# Mutating an antibody Fv against an Actinoplanes DUF1508 protein

The surface this antibody covers spans strands, helices and loops of a DUF1508 domain-containing protein from Actinoplanes. The target's Met9, Phe29, Ile44, Phe55 and Leu58 offer hydrophobic contacts, while its Gln48 and Asp56 offer hydrogen bonds. All structures and binding effects described here are computed predictions, not laboratory measurements.

Target sequence: MAERIIGAMRTADGYWRVEVVKEGRGQWFRVWHGATVVHDRAGISTVQRILGDTFDTLQPVEIESGAA

Starting Fv: VH: EVQLQQSGPELVKPGASVKISCKASGYDFTDYPLHWVKQSHGKSLEWVGYTNPYSGSTGYNQKFKSKATLTLDNSSRTAYMELRSLTSEDSAVYYCVRMSFLFFLPSKSYWGQGTTLTVSS VL: DIKMTQSPSSMYASLGERVTITCKASQGIYNWLSWFQQKPGKSPKTLIYRASNLLDGVPSRFSGSGSGQDYSLTISSLEYEDMGIYYCLQVNNFRATFGAGTKLELK

Predicted starting complex, target first:
Amino acid sequence: MAERIIGAMRTADGYWRVEVVKEGRGQWFRVWHGATVVHDRAGISTVQRILGDTFDTLQPVEIESGAA
Amino acid sequence: EVQLQQSGPELVKPGASVKISCKASGYDFTDYPLHWVKQSHGKSLEWVGYTNPYSGSTGYNQKFKSKATLTLDNSSRTAYMELRSLTSEDSAVYYCVRMSFLFFLPSKSYWGQGTTLTVSS
Amino acid sequence: DIKMTQSPSSMYASLGERVTITCKASQGIYNWLSWFQQKPGKSPKTLIYRASNLLDGVPSRFSGSGSGQDYSLTISSLEYEDMGIYYCLQVNNFRATFGAGTKLELK
Repeated sequence: MAERIIGAMRTADGYWRVEVVKEGRGQWFRVWHGATVVHDRAGISTVQRILGDTFDTLQPVEIESGAA
Repeated sequence: EVQLQQSGPELVKPGASVKISCKASGYDFTDYPLHWVKQSHGKSLEWVGYTNPYSGSTGYNQKFKSKATLTLDNSSRTAYMELRSLTSEDSAVYYCVRMSFLFFLPSKSYWGQGTTLTVSS
Repeated sequence: DIKMTQSPSSMYASLGERVTITCKASQGIYNWLSWFQQKPGKSPKTLIYRASNLLDGVPSRFSGSGSGQDYSLTISSLEYEDMGIYYCLQVNNFRATFGAGTKLELK
């Protein structure tokens, strides 16, 4: 049951961070604001709902490991 | 199974407009943006733009901003691309694509079967 | 928008030969690059995502590498079925850019 962060994104305004999490054969999104996980194990519809108008501004960032 | 079914081939005269459709099935239509891609001479791929059925937002490649209009009908799960003021340079195969990148790794991209547009006098 | 420079534009290669195709982005793209294959008469299909990860069902002779602005697709030993056109693609803010394509033909 080892999860891996296989991608990370931020909205252009910097408010939201979204991680792509893989565990076994499953994958989902983890939505962060600052240090707070706002939603875990999210599907894409949930990510779109939370981010609202900023969803289309998502852009890739480096996965935060040892740097955050 | 995810399918993107495009409207059939078009033969049109210069100066006319055409509207190409892309009907989606096999997934929640609002979960994924749809993109349009032009393929010229059986090789050159150019991104035309996207529509997001969830928000209704649309983005264009600057090259196509005055040429293409992208719209949606969520109730029929259909995306549309209208091309206007057609010239022979618009002759190409046009694809609608549900691209699988950044947000949905490692899923594959799904391409429509293509719509051949021929503009001739 | 980000420009993608793909090379070569075409090539001939023999069965069993090692083939390498490159793409250079106009700015760093954080490995958010995909490789596609289009066989004659078919729509393109994804081979590799996030620079180096093979999609399930893609033969292991395909590999991807690179970082920053410079990326490569390698076929370790060319097979008959690998003929077609290969493209790189990057997407940022839902805005996409394809490489110009590489037509790969068997001798």

Numbering is sequential along each chain. Antibody residues are labelled heavy or light, and their partners belong to the target. Each mutant is built on and compared with the current lead, initially the starting Fv.

## Heavy Tyr50 to Phe and heavy Asn52 to Leu

In CDR-H2, heavy Tyr50 and Asn52 both hydrogen-bond to target Asp56, and the asparagine also bonds to Gln48. Modeling Phe and Leu in their places appears to impair binding.

The mutant cannot be placed reliably on the target. Both mutations remove polar groups, probably depriving Asp56 of partners.

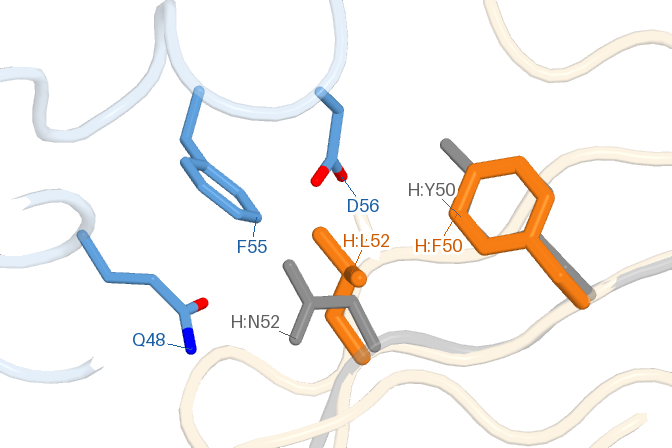
Heavy Tyr50 to Phe and Asn52 to Leu, overlaid on the earlier pose near Gln48, Phe55 and Asp56, with old side chains gray, new ones orange and target residues blue. Only one of the repeated predictions is pictured each time, with dashes for its possible hydrogen bonds; the discussion ignores those that don't recur across predictions.

## Heavy Tyr54 to Ser and light Asn93 to Thr

Heavy Tyr54 in CDR-H2 rests against target Gln48 and Arg49, and light Asn93 in CDR-L3 meets Thr57. With Ser and Thr in these respective positions, the antibody's hold is predicted to loosen.

Again the pose is uncertain. Serine probably cannot cover the helix as a ring does, though either mutation could be responsible.

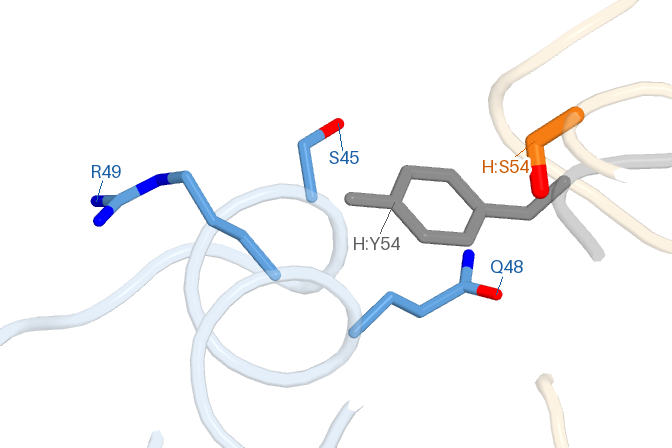
Heavy Tyr54 to Ser, overlaid on the earlier pose beside target Ser45, Gln48 and Arg49.

## Heavy Leu102 to Phe, heavy Phe104 to Tyr and light Asn93 to Arg

In CDR-H3, heavy Leu102 touches target Met9 and Pro60, while heavy Phe104 touches Phe29 and Ile44 and bonds to Gln27 through its backbone. Light Asn93 meets Thr57. The triple mutant is predicted to outperform the current lead, and replaces it.

Heavy Phe102 contacts Met9 and Leu58, while heavy Tyr104 retains only Ile44. Light Arg93 keeps Thr57 and adds hydrogen bonds to Gln59 and, backbone to backbone, Leu58. Its reach may help, but the credit cannot be divided.

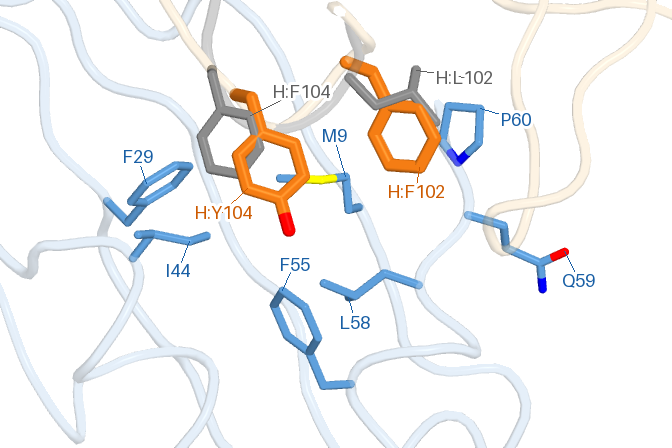
Heavy Leu102 to Phe and Phe104 to Tyr among target Met9, Phe29, Ile44, Leu58 and Pro60.

## Heavy Phe102 to Asn and heavy Tyr104 to Phe

Heavy Phe102 lies against target Met9 and Leu58, and heavy Tyr104 against Ile44. This pair of mutations, when modeled, appears to weaken binding.

Heavy Asn102 finds no lasting contact, and heavy Phe104 only grazes Val20 and Gln27. A small amide likely suits this hydrophobic patch poorly.

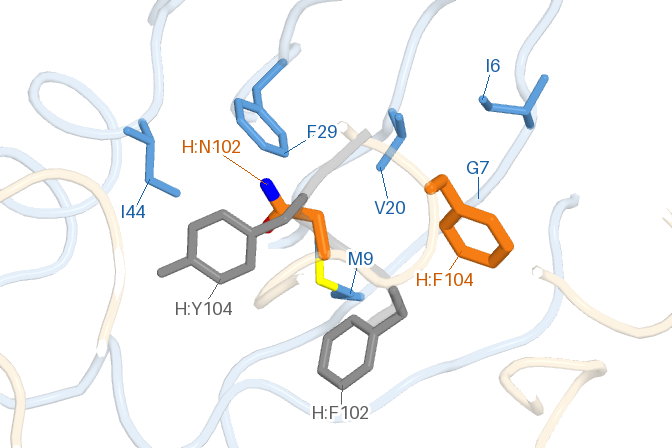
Heavy Phe102 to Asn and Tyr104 to Phe near target Met9, Val20, Phe29 and Ile44, with the old binder overlaid on the new pose.

## Heavy Ser57 to Lys and heavy Leu105 to Glu

Heavy Ser57 in CDR-H2 hydrogen-bonds to target Asp56, and heavy Leu105 in CDR-H3 leans on Gln27. Provided both mutations are present, the hold is expected to tighten, and both are carried forward.

Heavy Lys57 forms a salt bridge with Asp53 and bonds to its backbone. Heavy Glu105 pairs with Lys22, touches Ile6 and makes a backbone hydrogen bond to Gln27. Complementary charges plausibly outweigh the loss of a backbone bond from heavy Asp31 to Gln48.

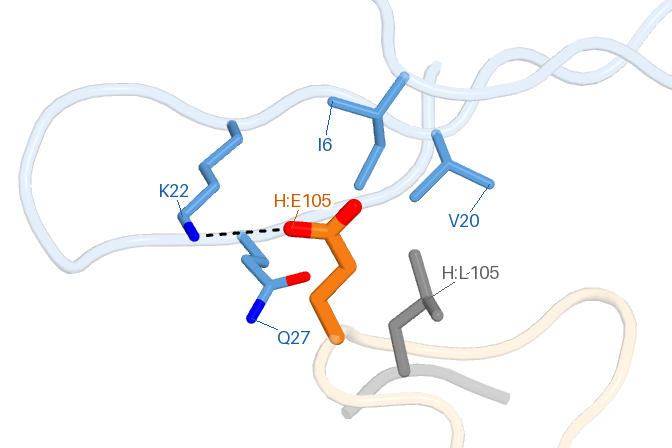
Heavy Leu105 to Glu beside target Ile6, Val20, Lys22 and Gln27.

## Heavy Pro33 to Leu and light Tyr30 to His

Heavy Pro33 in CDR-H1 has no persistent target contact, whereas light Tyr30 in CDR-L1 covers Pro60, Val61 and Glu62. The mutant underperforms the current lead in the prediction.

Heavy Leu33 also stays off the target. Light His30 loses Val61 but hydrogen-bonds to Glu62, and heavy Tyr104 leaves Phe29. Removing proline may alter the loop's shape, though the contacts do not settle the cause.

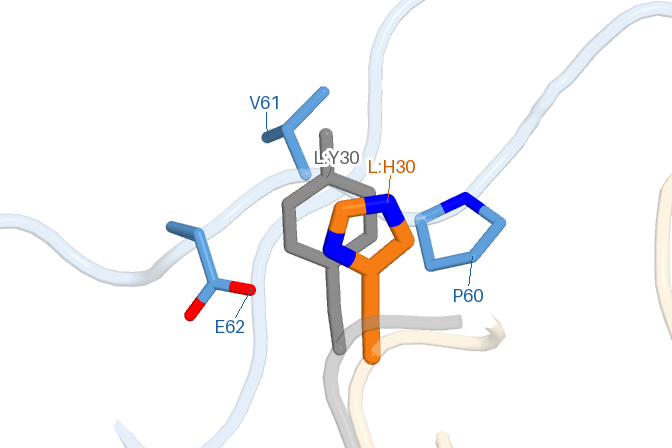
Light Tyr30 to His beside target Pro60, Val61 and Glu62.

## Heavy Glu105 to Arg and light Arg93 to Lys

Heavy Glu105 engages target Ile6, Lys22 and Gln27, while light Arg93 lies along Thr57, Leu58 and Gln59. Modeled together, these mutations appear to impair binding.

Light Lys93 preserves the arginine's contacts, but heavy Arg105 merely brushes Gln27. Reversing the charge near Lys22 is the likelier cause.

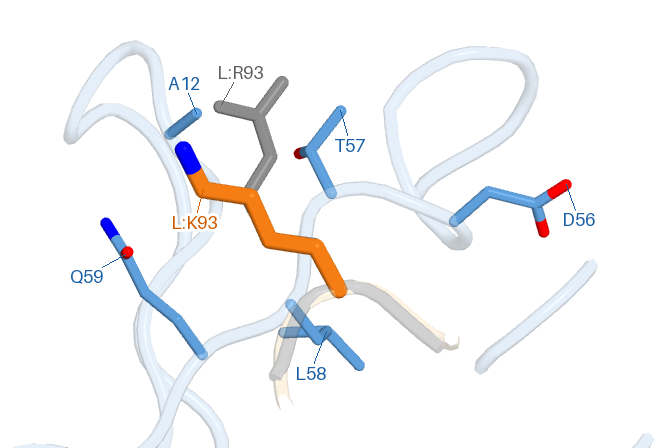
Light Arg93 to Lys beside target Thr57, Leu58 and Gln59.

## Heavy Phe102 to Leu and heavy Tyr104 to Phe

Heavy Phe102 now touches target Met9, and heavy Tyr104 touches Gln27 and Phe29. With both starting residues restored, the hold is predicted to loosen.

Heavy Leu102 meets Met9 and Pro60, while heavy Phe104 again scarcely reaches Val20 and Gln27. Since light Arg93 remains, at least one of these CDR-H3 positions seems to matter in its own right.

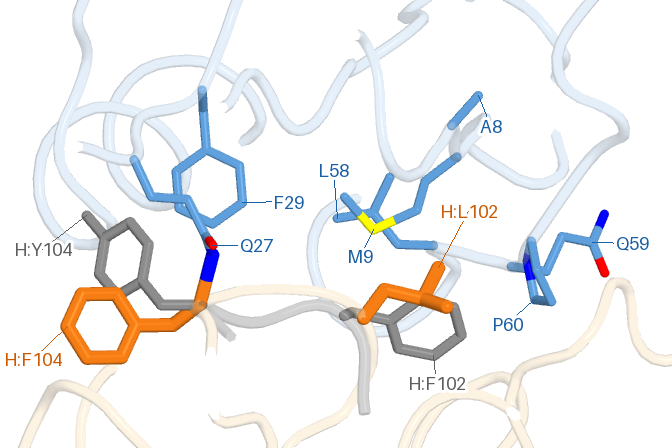
Heavy Phe102 to Leu and Tyr104 to Phe near target Met9, Gln27, Phe29 and Pro60.

## Heavy Lys57 to His and heavy Glu105 to Ile

Heavy Lys57 and Glu105 form salt bridges with target Asp53 and Lys22, respectively. On assessment, the mutant's predicted binding falls below the current lead's.

Heavy His57 still touches Asp53 and hydrogen-bonds to Asp56, and heavy Ile105 rests on Gln27. Both salt bridges disappear, suggesting that charge pairing helps at one or both sites.

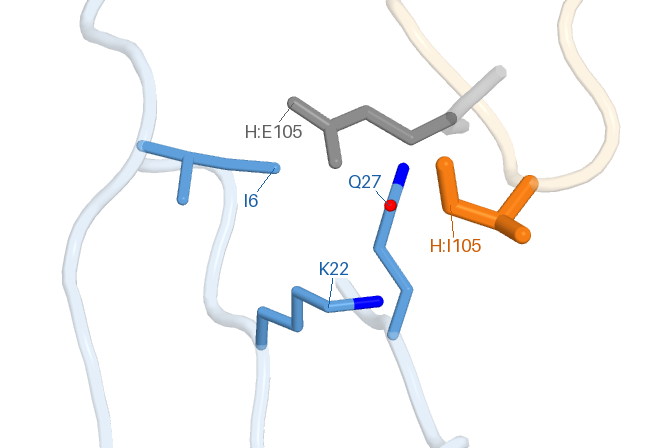
Heavy Glu105 to Ile near target Ile6, Lys22 and Gln27.

## Heavy Phe103 to Pro and light Tyr30 to His

Heavy Phe103 in CDR-H3 contacts target Ile44, and light Tyr30 spans Pro60 to Glu62. The modeled combination appears to enhance binding and becomes the current lead.

Heavy Pro103 makes no stable contact, and light His30 keeps only Pro60. However, heavy Phe101 gains Gln48 and Phe55, and heavy Phe102 gains Phe29, while heavy Tyr104 and Glu105 give up some contacts. Proline may reshape CDR-H3 to seat the neighboring rings. The histidine has now appeared in both a losing and a winning mutant, so its own effect is unclear.

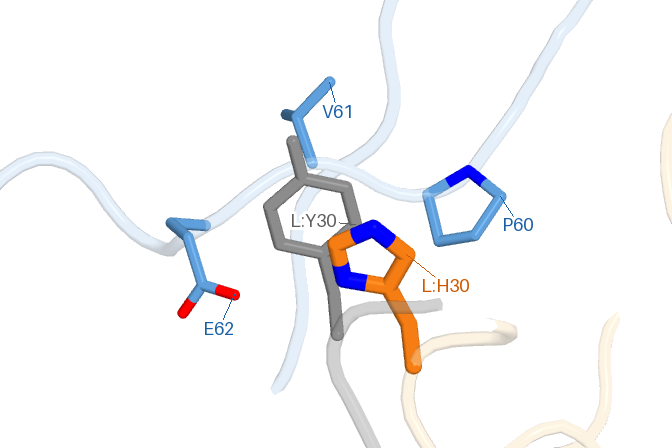
Light Tyr30 to His near target Pro60, Val61 and Glu62.

## Heavy Tyr50 to Thr and heavy Phe102 to His

Heavy Tyr50 bonds to target Asp56, and heavy Phe102 now nestles among Met9, Phe29, Ile44, Phe55 and Leu58. Given these two mutations, the hold is expected to loosen greatly.

No trustworthy pose emerges. Threonine is probably too short to reach Asp56, and histidine too polar for the hydrophobic cluster.

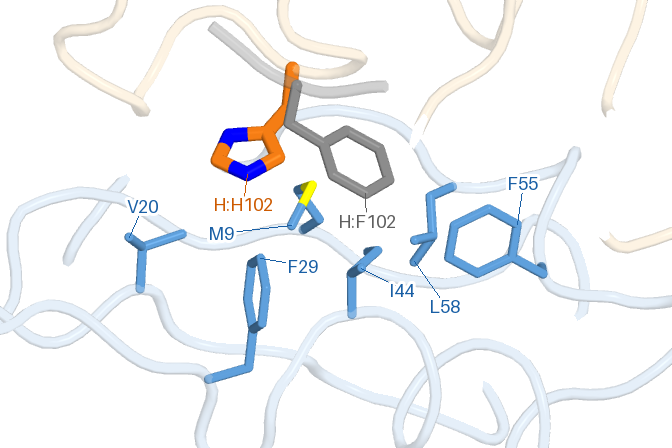
Heavy Phe102 to His among target Met9, Phe29, Ile44, Phe55 and Leu58.

## Heavy Tyr54 to Asn and heavy Glu105 to Thr

Heavy Tyr54 covers target Gln48 and Arg49, while heavy Glu105 by now only skims Gln27. The mutant is predicted to underperform the current lead by a wide margin.

Heavy Asn54 keeps Gln48 but loses Arg49. Heavy Thr105 gains a backbone bond to Gln27 as heavy Tyr104 loses its own. The missing ring may matter, though these modest changes hardly explain so large a drop.

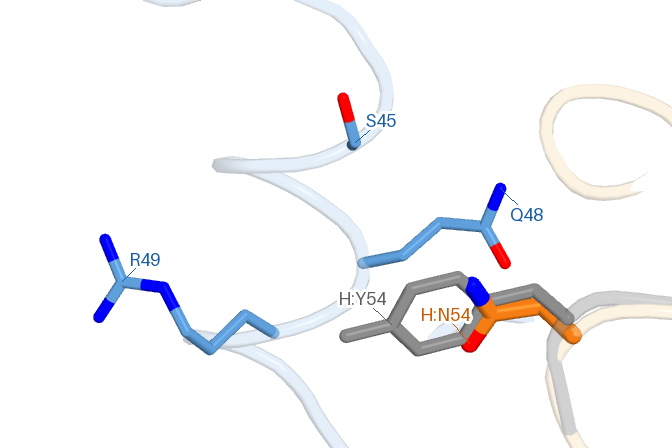
Heavy Tyr54 to Asn beside target Ser45, Gln48 and Arg49.

## Heavy Tyr54 to Phe and heavy Tyr104 to Leu

Heavy Tyr54 lies on target Gln48 and Arg49. Heavy Tyr104 now covers Ile6, Gly7 and Val20, with a backbone bond to Gln27. Modeling this pair suggests weaker binding.

Heavy Phe54 keeps its partners and adds Ser45, whereas heavy Leu104 retains only Val20. Reduced coverage of the strands is the more plausible explanation.

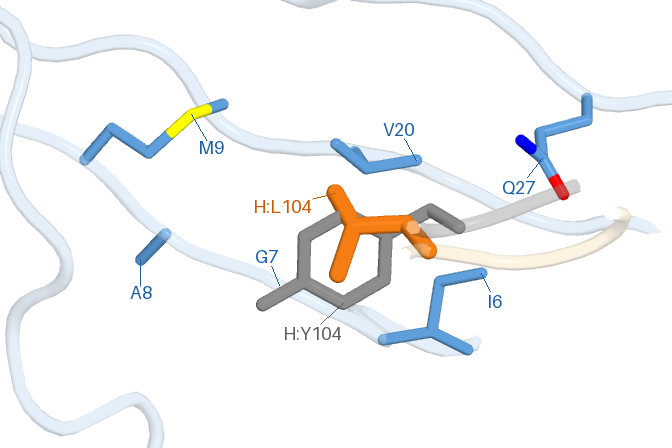
Heavy Tyr104 to Leu near target Ile6, Gly7, Val20 and Gln27.

## Heavy Tyr104 to Ser and light Asn92 to Met

Heavy Tyr104 sits on those same target strands, and light Asn92 in CDR-L3 just grazes Pro60. With Ser and Met respectively, the predicted hold loosens.

Light Met92 settles against Pro60, but heavy Ser104 hardly reaches Val20. A hydroxyl without the ring apparently cannot stand in for tyrosine.

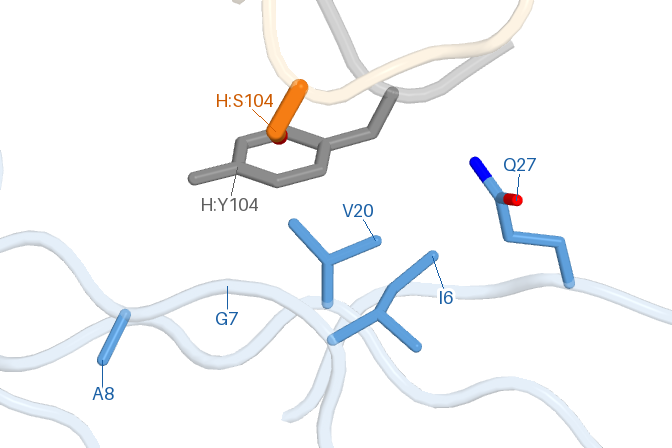
Heavy Tyr104 to Ser near target Ile6, Gly7, Val20 and Gln27.

## Heavy Glu105 to Leu and light Phe94 to Tyr

Heavy Glu105 skims target Gln27, and light Phe94 in CDR-L3 contacts Phe55 and Asp56. This mutant's computed binding trails the current lead's.

Heavy Leu105 rests on Gln27 and heavy Tyr104 gains Met9, but light Tyr94 loses Phe55. The added hydroxyl may displace the ring, although the lost heavy-chain charge could also count.

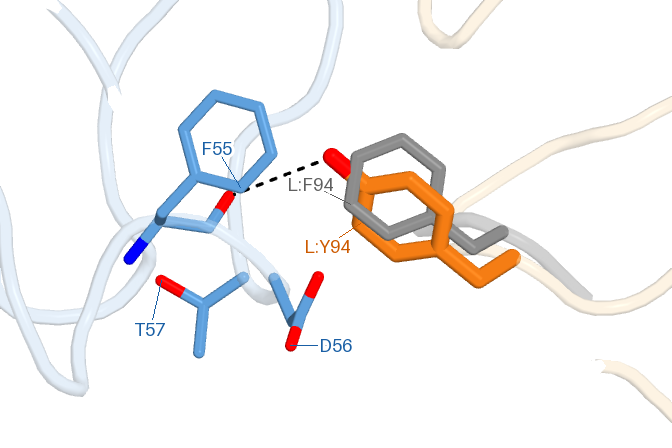
Light Phe94 to Tyr beside target Phe55, Asp56 and Thr57.

## The resulting design

The best design is the lead established by heavy Phe103 to Pro and light Tyr30 to His. It also carries heavy Lys57, Phe102, Tyr104 and Glu105 and light Arg93. Its predicted binding is far better than the starting Fv's, and its interface is modeled with confidence.

Final Fv: VH: EVQLQQSGPELVKPGASVKISCKASGYDFTDYPLHWVKQSHGKSLEWVGYTNPYSGKTGYNQKFKSKATLTLDNSSRTAYMELRSLTSEDSAVYYCVRMSFFPYEPSKSYWGQGTTLTVSS VL: DIKMTQSPSSMYASLGERVTITCKASQGIHNWLSWFQQKPGKSPKTLIYRASNLLDGVPSRFSGSGSGQDYSLTISSLEYEDMGIYYCLQVNRFRATFGAGTKLELK

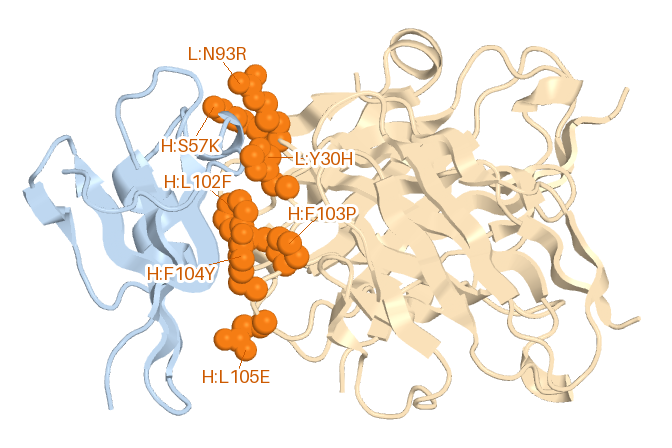
The final complex, with the target pale blue, the antibody pale orange and mutated side chains as orange spheres.

## What this target wants

The predictions favor an aromatic CDR-H3: heavy Phe101 and Phe102 over the hydrophobic patch around target Ile44 and Phe55, and heavy Tyr104 across Ile6, Gly7 and Val20. Heavy Pro103 may help position them.

Around this core, they favor hydrogen bonds from heavy Tyr50 and Asn52 to target Asp56, a ring at heavy 54 against Gln48 and Arg49, and positive heavy Lys57 opposite Asp53. Light Arg93 lies along Thr57 and Gln59, light Phe94 against Phe55, and light His30 and Trp32 against Pro60. Every mutant replacing heavy Glu105 fares worse, although its salt bridge is absent from the final model.

The changes to avoid appear to be shrinking the aromatic side chains at heavy 54, 102 and 104, making heavy 102 polar, removing the hydrogen-bond donors facing Asp56, and placing a positive charge at heavy 105. Because every mutant combines mutations, these preferences for individual positions remain inferences.